# Shaping a nanobody against a bacterial oxidoreductase

A tryptophan in a loop offers its broad ring beside a largely nonpolar helix face on our target, a bacterial SDR family NAD(P)-dependent oxidoreductase. All structures and outcomes here are computed predictions, not laboratory measurements.

Target sequence: MTQHTLTTLPRDERLTGRTAIVTGSTSGLGEATAHVLAASGAHVVVHGRDTSRAQRVAEQISANGGHSSVVTGDLASSPDAARAFASRATDVLGGHVDILVNNAGIFPVGPTDALPDDDVAALLATNIRMPHDLVGALAPAMAARGSGVVVNITSWMAHVGTPGVGLYPATKAALEHLTRAWAAEFGPRGSGSTPSRPVPR

Starting nanobody: EVQLVESGGGLVQPGGSLRLSCAASGYTDDLFLTGWYRQAPGKGREFVAAIFIFNITEYADSVKGRFTISRDNSKNTVYLQMNSLRAEDTAVYYCAALLDLLSDKFYWGQGTQVTVSS

Predicted complex (target, then binder):
């Protein structure tokens, strides 16, 4: 097994020539994911709402010999914002997207009778609609090429959340179901080639 | 199979400090993610802190500035240094890990009790 730290990563070029988008990649899991994909040879779009944080990640990727581009935006603000982002990201990646990582998400929790309306709207928009909009914008072309991967980050949150009542856990269950549905919708159309393989729970 | 063993819990007075350890075995590469979660009596399990590959770190807002997560690669051990402890930090603390990005398996330790009381 090879070591995957920044200072000791082997030259892993299994993704040379591949392109990737990682939403919410200016911190945490998304940032780590962008680094891993770039270290494997992919051209990665680093995404966030904060330009200076995204540029910092891109600079670190470049310092390690990787390749990235920054595309910022508030993707949850509207379906048009998500589609515009997908178009801009595709353009900077040279016209195709091989890997979409839906990582951006938010975590307000609360009892049903006290979760603020703005948090409800933001949860639905960020954790469900935005991944749906990006998949709709990008997955058809992946299926047409017979290759591509959509990774939906759900396992981190689904395993560590409180069992029980609440809209936040429900949005993660919805994304887990959509992940399976998208595998069926886009996977069979790409049979005989590298299919999209979502990350289950 | 990855196994995680927590240690370092105990009884401490408010304002005190503890250091939790999470030793990983059954895996020889760096883990993609190791994190700490906690569960207080009558409450759900909540995120505390995580360290990813490349020493990228994340903290819950409630612990920022008081807790520090770190890694000793030579021992396959992740530490949570907890300073300025408060009564509301009382909980069972669980270590959790993810081997790699595409894994569907999240590993949990058995937990270590932290009690902050005067």
């Amino acid at each position: 097994m090879t070591q995957h730290t920044l200072t000791t990563l082997p030259r892993d070029e299994r993704l040379t020539g591949r392109t990737a988008i990682v939403t919410g990649s200016t911190s945490g899991l998304g940032e780590a994911t962008a680094h891993v994909l770039a270290a494997s040879g992919a051209h990665v779009v680093v995404h966030g709402r904060d330009t200076s944080r995204a540029q910092r990640v891109a600079e670190q990727i470049s310092a390690n010999g990787g390749h990235s581009s920054v595309v910022t935006g508030d993707l949850a603000s509207s379906p048009d914002a998500a589609r515009a982002f997908a178009s801009r990201a595709t353009d900077v990646l040279g016209g195709h997207v091989d890997i979409l990582v839906n990582n951006a998400g938010i975590f307000p929790v609360g009892p049903t009778d006290a979760l603020p309306d703005d948090d409800v709207a933001a949860l639905l928009a960020t954790n469900i609609r935005m991944p749906h909009d990006l998949v709709g914008a990008l997955a058809p072309a992946m299926a047409a090429r017979g290759s591509g991967v959509v990774v939906n980050i759900t396992s981190w949150m689904a395993h560590v959340g409180t069992p029980g009542v609440g809209l936040y856990p429900a949005t993660k269950a919805a994304l887990e179901h959509l992940t399976r549905a998208w595998a069926a919708e886009f996977g069979p159309r790409g049979s005989g080639s590298t299919p999209s393989r979502p990350v289950p729970r | 199979e990855v196994q995680l063993v927590e240690s370092g819990g105990g009884l401490v007075q408010p304002g005190g400090s503890l250091r939790l350890s999470c030793a990983a075995s059954g895996y020889t590469d760096d883990l993609f993610l190791t994190g700490w979660y906690r569960q207080a009596p009558g409450k759900g399990r909540e995120f505390v802190a995580a360290i990813f590959i490349f020493n990228i770190t994340e903290y819950a807002d409630s612990v920022k500035g008081r807790f520090t997560i770190s890694r000793d690669n030579s021992k396959n051990t992740v530490y949570l240094q907890m300073n300025s402890l408060r009564a509301e930090d009382t909980a069972v603390y669980y270590c959790a890990a993810l081997l790699d990005l595409l894994s569907d398996k999240f590993y949990w330790g058995q937990g270590t009790q932290v009690t902050v009381s005067s």

Each candidate makes substitutions in the incumbent, the best nanobody so far, whose binding loops are CDR1, CDR2 and CDR3. Substituted residues are always the binder's, and target residues are marked as such.

## Candidate 1

Problem: What follows from F52->N and I56->Y in CDR2?

Solution: The pair is predicted to impair binding. F52 lies against target G28, L29 and A32, and I56 against target G28, E31, A32 and H35. The candidate cannot be placed reliably. Asparagine may be too polar for this surface, or tyrosine too bulky.

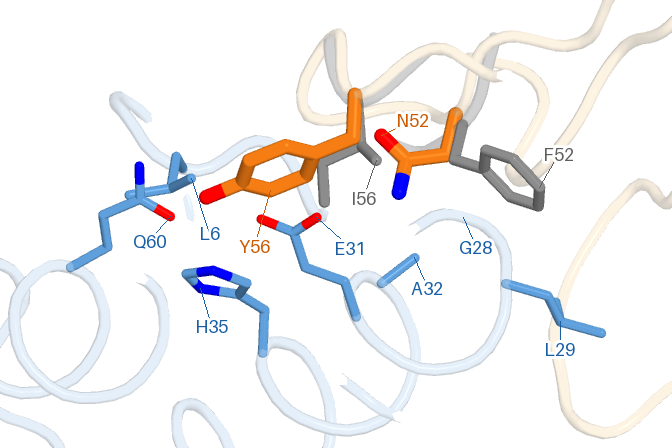
F52->N and I56->Y overlaid on the earlier pose near target L29, A32 and H35, with old side chains gray, new ones orange and target residues blue. Each close-up shows one of several predicted models, with close polar atoms joined by dashes; the text goes by what most predictions agree on, which may be fewer bonds.

## Candidate 2

Problem: How do L33->V in CDR1 and F54->N in CDR2 fare?

Solution: This candidate is expected to be a weaker binder. L33 meets target W156, and F54 covers target H35 and V36. Both substitutions remove nonpolar surface, perhaps explaining why no dependable pose emerges.

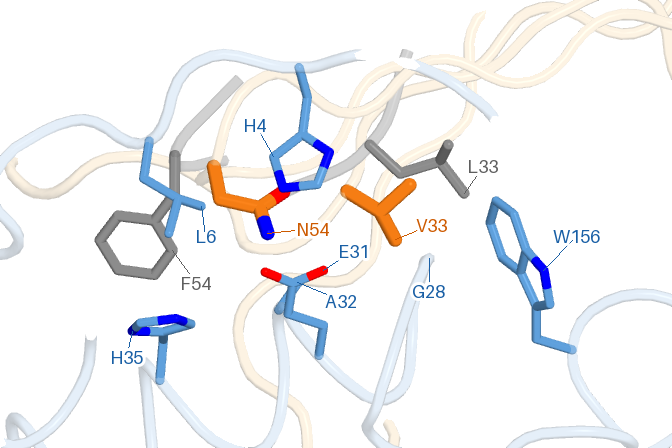
L33->V and F54->N with target H35 and W156.

## Candidate 3

Problem: What do I56->A in CDR2 and D104->P in CDR3 do?

Solution: Predicted binding is about the same, so the incumbent stays. The nanobody sits differently: A56 leaves the helix for target L9, while P104 meets target V149 and V151, where aspartate had no lasting partner. Gains may offset losses.

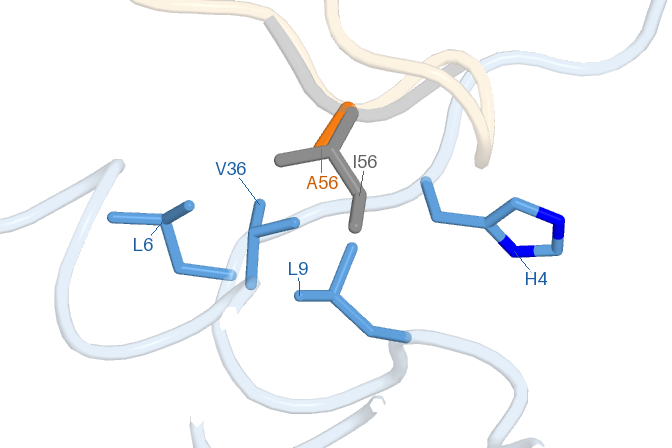
I56->A near target L9 and V36, with the old binder overlaid on the new pose.

## Candidate 4

Problem: What comes of L102->V and F106->A in CDR3?

Solution: They are predicted to destabilize the complex. L102 rests on target V151, and F106 on target W156 and H159. Shorter side chains may not reach these partners, though the new arrangement is uncertain.

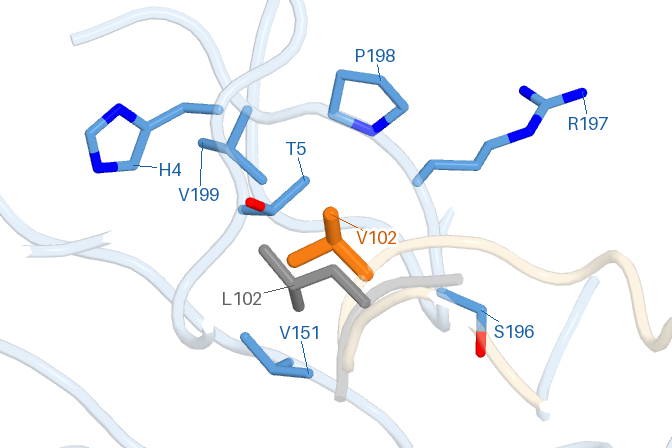
L102->V with target V151 and P198.

## Candidate 5

Problem: How does CDR2 take F52->L and I53->W?

Solution: By the model, binding is less likely. The ring against target G28, L29 and A32 disappears, and a much larger residue replaces the isoleucine touching target V36. Either could spoil the fit, and no trustworthy pose separates them.

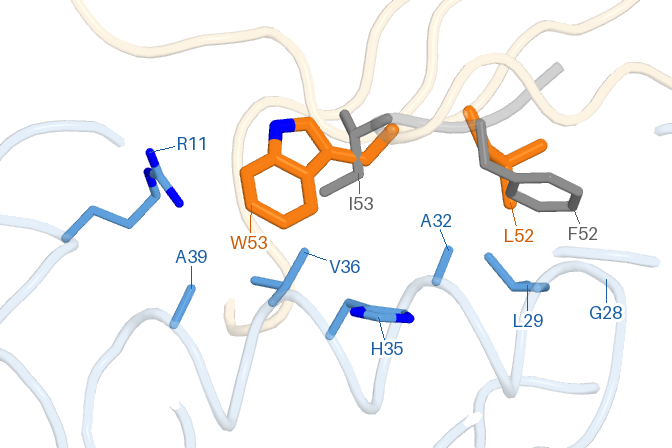
F52->L and I53->W with target L29, A32 and V36.

## Candidate 6

Problem: What about two CDR2 serines, A50->S and F54->S?

Solution: These are predicted to diminish binding. A50 only grazes target W156, whereas F54 covers target H35 and V36, which a small polar serine probably cannot do. The candidate's placement is unresolved.

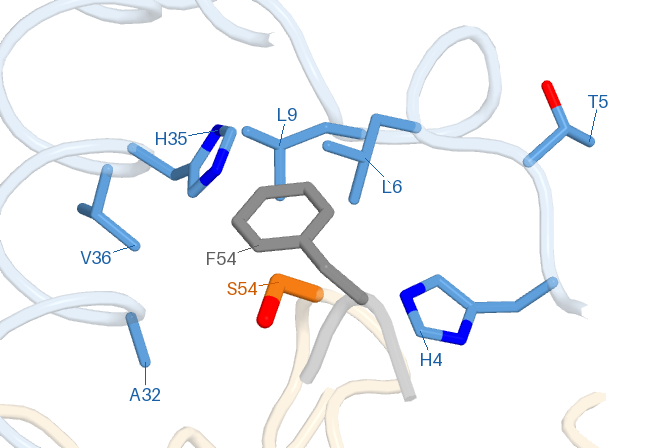
F54->S with target H35 and V36.

## Candidate 7

Problem: Do T28->L and D30->N in CDR1 matter?

Solution: A weaker binder is expected. T28 has no regular partner, D30 merely brushes target T5, and the new pose is unclear, so contacts do not explain this.

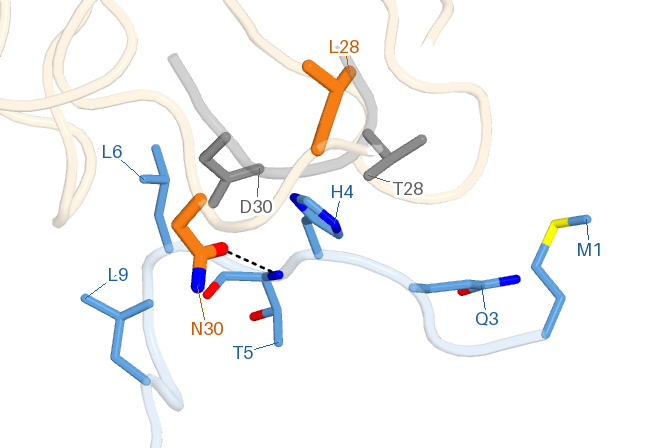
T28->L and D30->N with target Q3 and T5.

## Candidate 8

Problem: What happens with D29->N in CDR1 and F106->L in CDR3?

Solution: Predicted binding is essentially unchanged, and neither is kept. As the pose shifts, position 29 loses its faint contact with target Q3, and L106 only skims target W156 and H159. The phenylalanine's closer packing there seems dispensable.

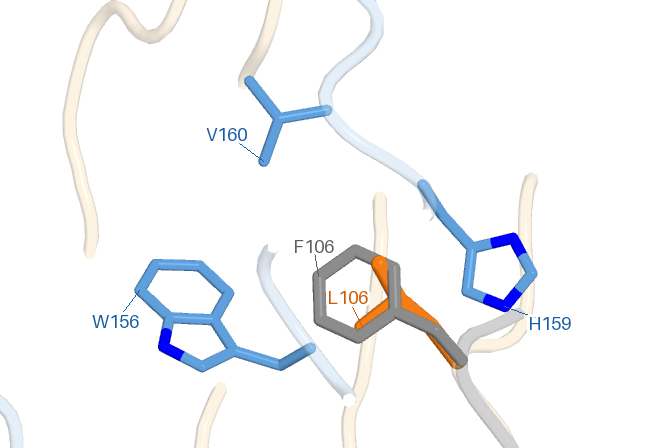
F106->L with target W156, H159 and V160.

## Candidate 9

Problem: How do F52->Y and I56->W suit the target helix?

Solution: Together they are predicted to impair binding. Both original residues touch target G28 and A32, and their replacements cannot be located with confidence. Tryptophan may crowd the helix at position 56.

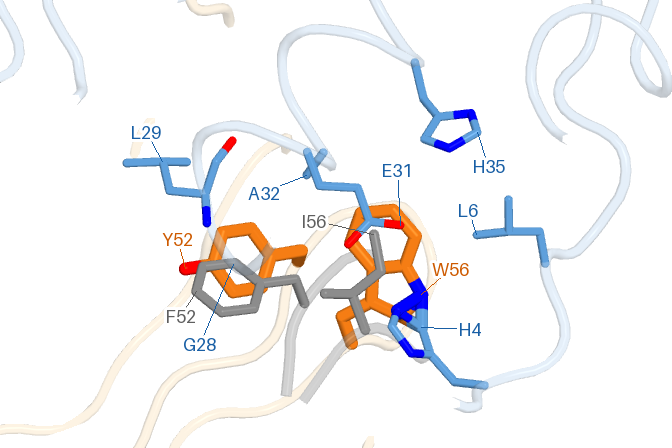
F52->Y and I56->W with target G28, A32 and H35.

## Candidate 10

Problem: What if D29->K accompanies I56->Y?

Solution: The model makes this candidate less likely to bind. D29 hardly reaches target Q3, while I56 lies along the helix. As with each earlier aromatic at 56, no clear pose results, suggesting a poor fit without isolating it.

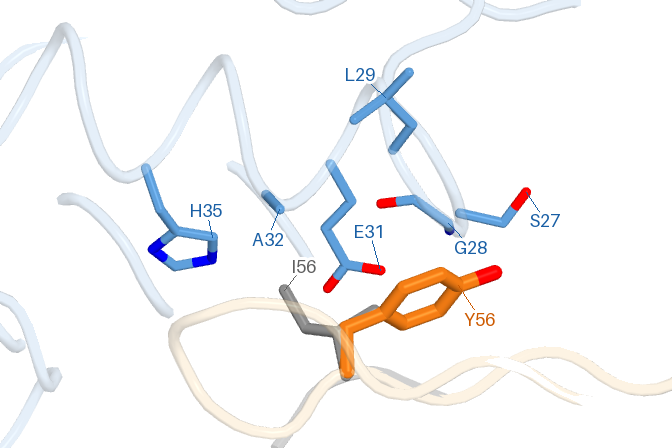
I56->Y overlaid on the earlier pose, with target E31, A32 and H35.

## Candidate 11

Problem: How does CDR1 respond to Y27->Q and D29->R?

Solution: The substitutions are predicted to destabilize the complex. Y27 makes no persistent contact and D29 only a marginal one, with target Q3. Without a reliable new pose, the cause stays open.

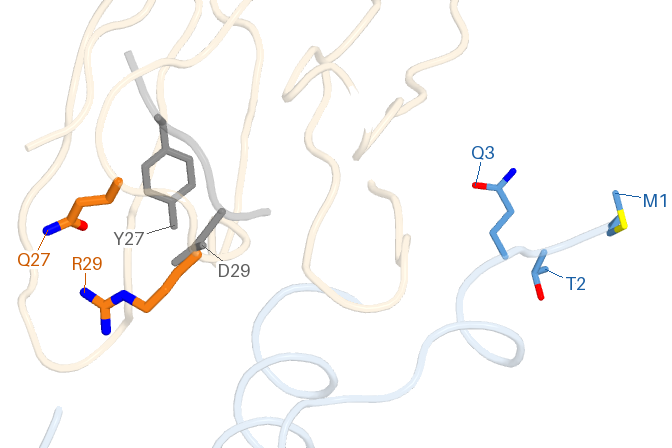
Y27->Q and D29->R with target M1, T2 and Q3.

## Candidate 12

Problem: What is the effect of D29->Q and D30->K?

Solution: They are predicted to diminish binding. The aspartates lightly touch target Q3 and T5, respectively, and the candidate's position is uncertain. CDR1 becomes more positive, but its contacts offer no explanation.

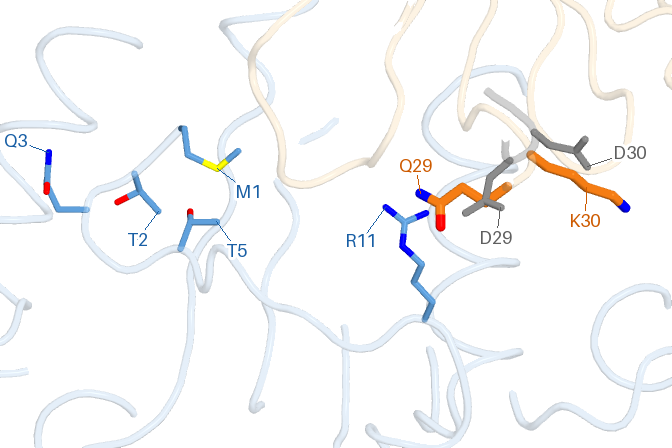
D29->Q and D30->K with target Q3, T5 and R11.

## Candidate 13

Problem: What results from pairing F52->Y with F106->L?

Solution: This pair is predicted to improve binding and is carried forward. Y52 keeps the ring's contacts and adds a hydrogen bond to the backbone of target L29. In the shifted pose, L106 leaves target W156 and H159, I53 leaves target V36, and I56 leaves target G28. The new bond may outweigh these losses, which would implicate I56->W in candidate 9.

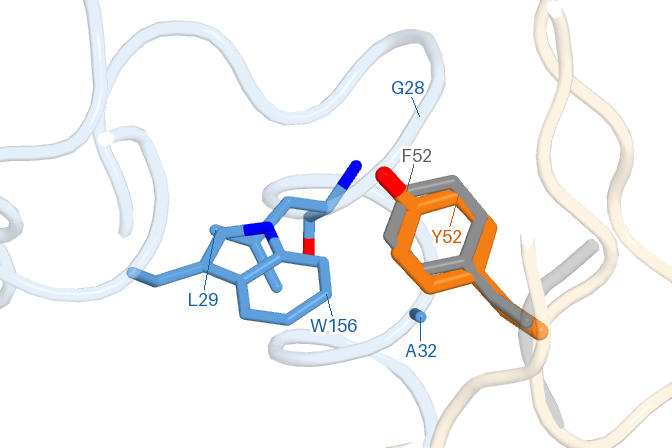
F52->Y with target G28, L29, A32 and W156.

## Candidate 14

Problem: How do D30->I and the reversal Y52->F compare with the new incumbent?

Solution: The candidate is expected to bind more weakly. F52 retains the packing but lacks the hydroxyl for bonding to target L29. The pose moves, position 30 loses its light touch on target H4, and I56 leaves target H35. This supports a role for the hydroxyl, although D30->I may contribute.

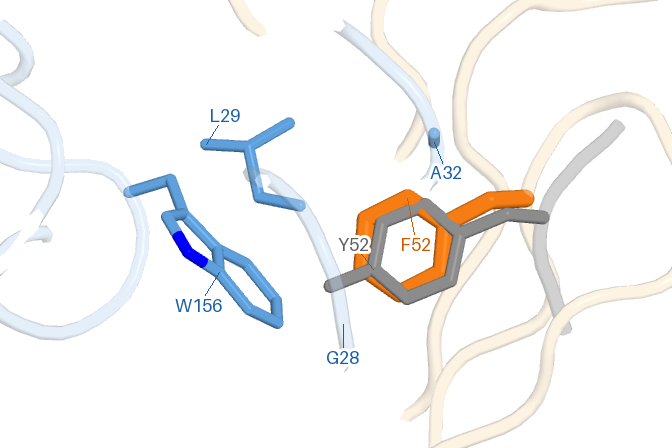
Y52->F with target G28, L29, A32 and W156.

## Candidate 15

Problem: What do F32->L and L33->G do in CDR1?

Solution: They are predicted to boost binding greatly, and both are kept. F32 touched target L29, A32 and V36, whereas L32 retains only the first. Position 33 still just grazes target W156.

The gains lie elsewhere: binder framework R45 forms a backbone-to-backbone hydrogen bond with target V160, and I53 regains target V36. Y52 switches its hydrogen bond from target L29 to target W156, while I56 loses target H35. Less bulk in CDR1 plausibly lets the nanobody settle against the target loop.

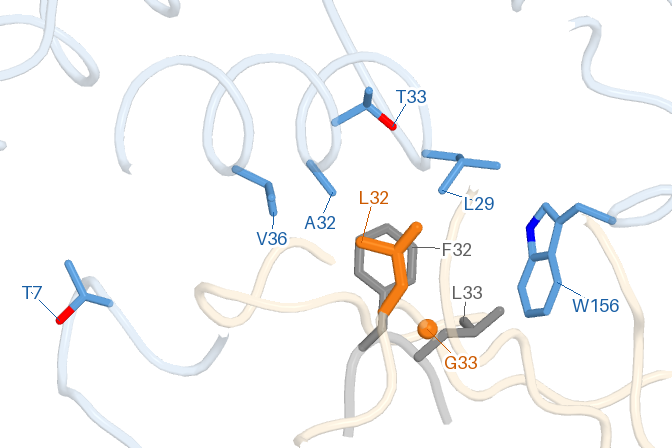
F32->L and L33->G with target L29, A32, V36 and W156.

## Candidate 16

Problem: What about L32->M in CDR1 with L98->Q in CDR3?

Solution: By the model, this candidate is far less likely to bind. Both leucines touch target L29, and L98 also meets target W156. No credible pose remains. A polar amide between those nonpolar side chains could be costly, though methionine may share responsibility.

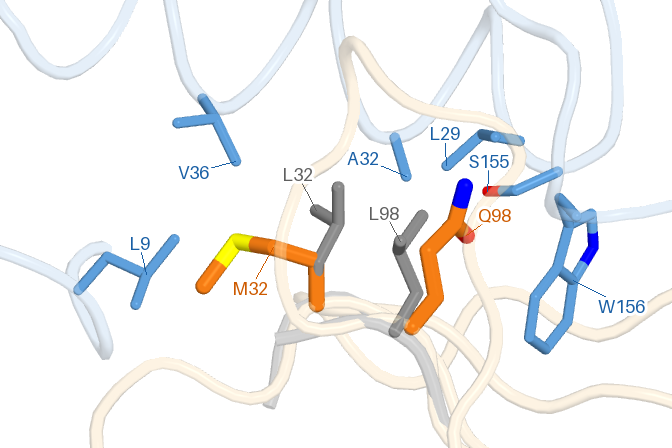
L32->M and L98->Q overlaid on the earlier pose, with target L29 and W156.

## Candidate 17

Problem: How do D29->G in CDR1 and I53->P in CDR2 fare?

Solution: They are predicted to stabilize the complex and join the incumbent. G29 brushes target T8, where aspartate had no steady partner. P53 keeps target V36 but gives up target L9. These contacts explain little; flexible glycine or rigid proline may favor a suitable loop shape.

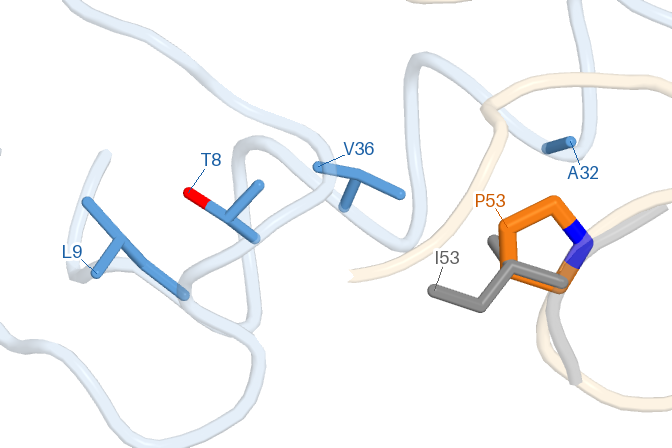
I53->P with target L9, A32 and V36.

## Candidate 18

Problem: What follows from F54->N and I56->K in CDR2?

Solution: A much weaker binder is expected. N54 hydrogen-bonds to target E31 and K56 forms a salt bridge with it, replacing both positions' packing along the helix. As the pose shifts, L32 gains target A32 but P53 loses target V36. Polar bonds that compete with water probably cannot repay the lost nonpolar contact.

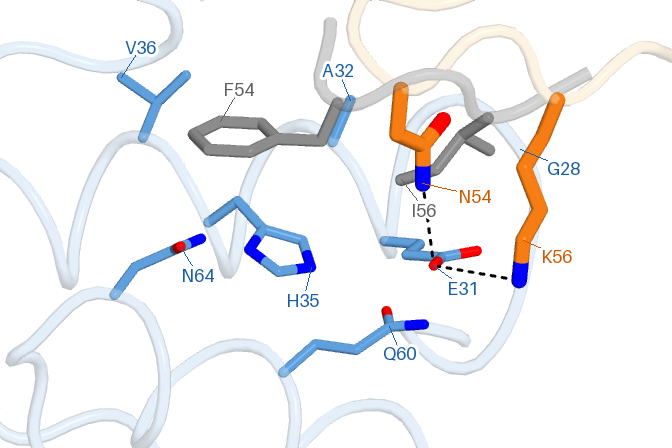
F54->N and I56->K with target E31, H35 and V36.

## What this target wants

The best design is candidate 17, expected to be a far stronger binder than the start. It carries D29->G, F32->L, L33->G, F52->Y, I53->P and F106->L.

Final sequence: EVQLVESGGGLVQPGGSLRLSCAASGYTGDLLGTGWYRQAPGKGREFVAAIYPFNITEYADSVKGRFTISRDNSKNTVYLQMNSLRAEDTAVYYCAALLDLLSDKLYWGQGTQVTVSS

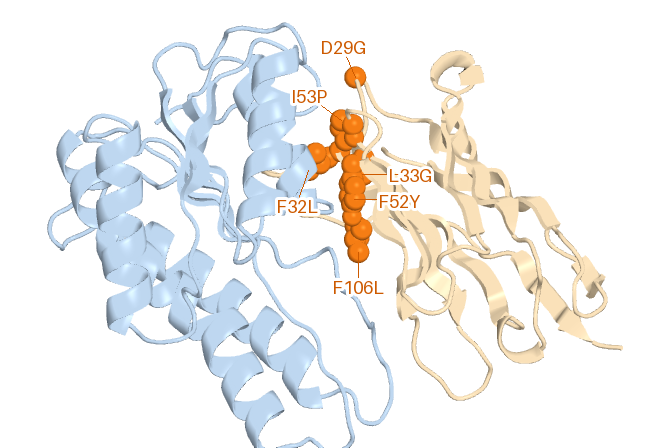
The final complex, with the target pale blue, the binder pale orange and side chains that differ from the start as orange spheres.

The predictions favor nonpolar cover over the target's G28 to V36 stretch, supplied by binder P53, F54 and I56. They also favor residues that span target L29 and W156: leucine at binder position 98, and tyrosine at 52, which adds a hydrogen bond to the tryptophan. Leucine at 32 and glycine at 33 are preferred, as a pair, to their larger predecessors.

In the confidently modelled final interface, hydrogen bonds hold the target loop, largely through its backbone. Binder D104 engages target T154 and S155, while framework Y37, R45 and F47 engage target M157, V160 and A158, respectively. Binder L106 now rests on target S155 and W156, and L101 on target T33 and V151.

The predictions disfavor small polar residues at binder position 54, aromatics or lysine at 56, loss of the ring at 52, and glutamine at 98, although each lesson comes from paired substitutions. Overall, they favor hydrogen bonds that supplement the packing on the helix over those that replace it.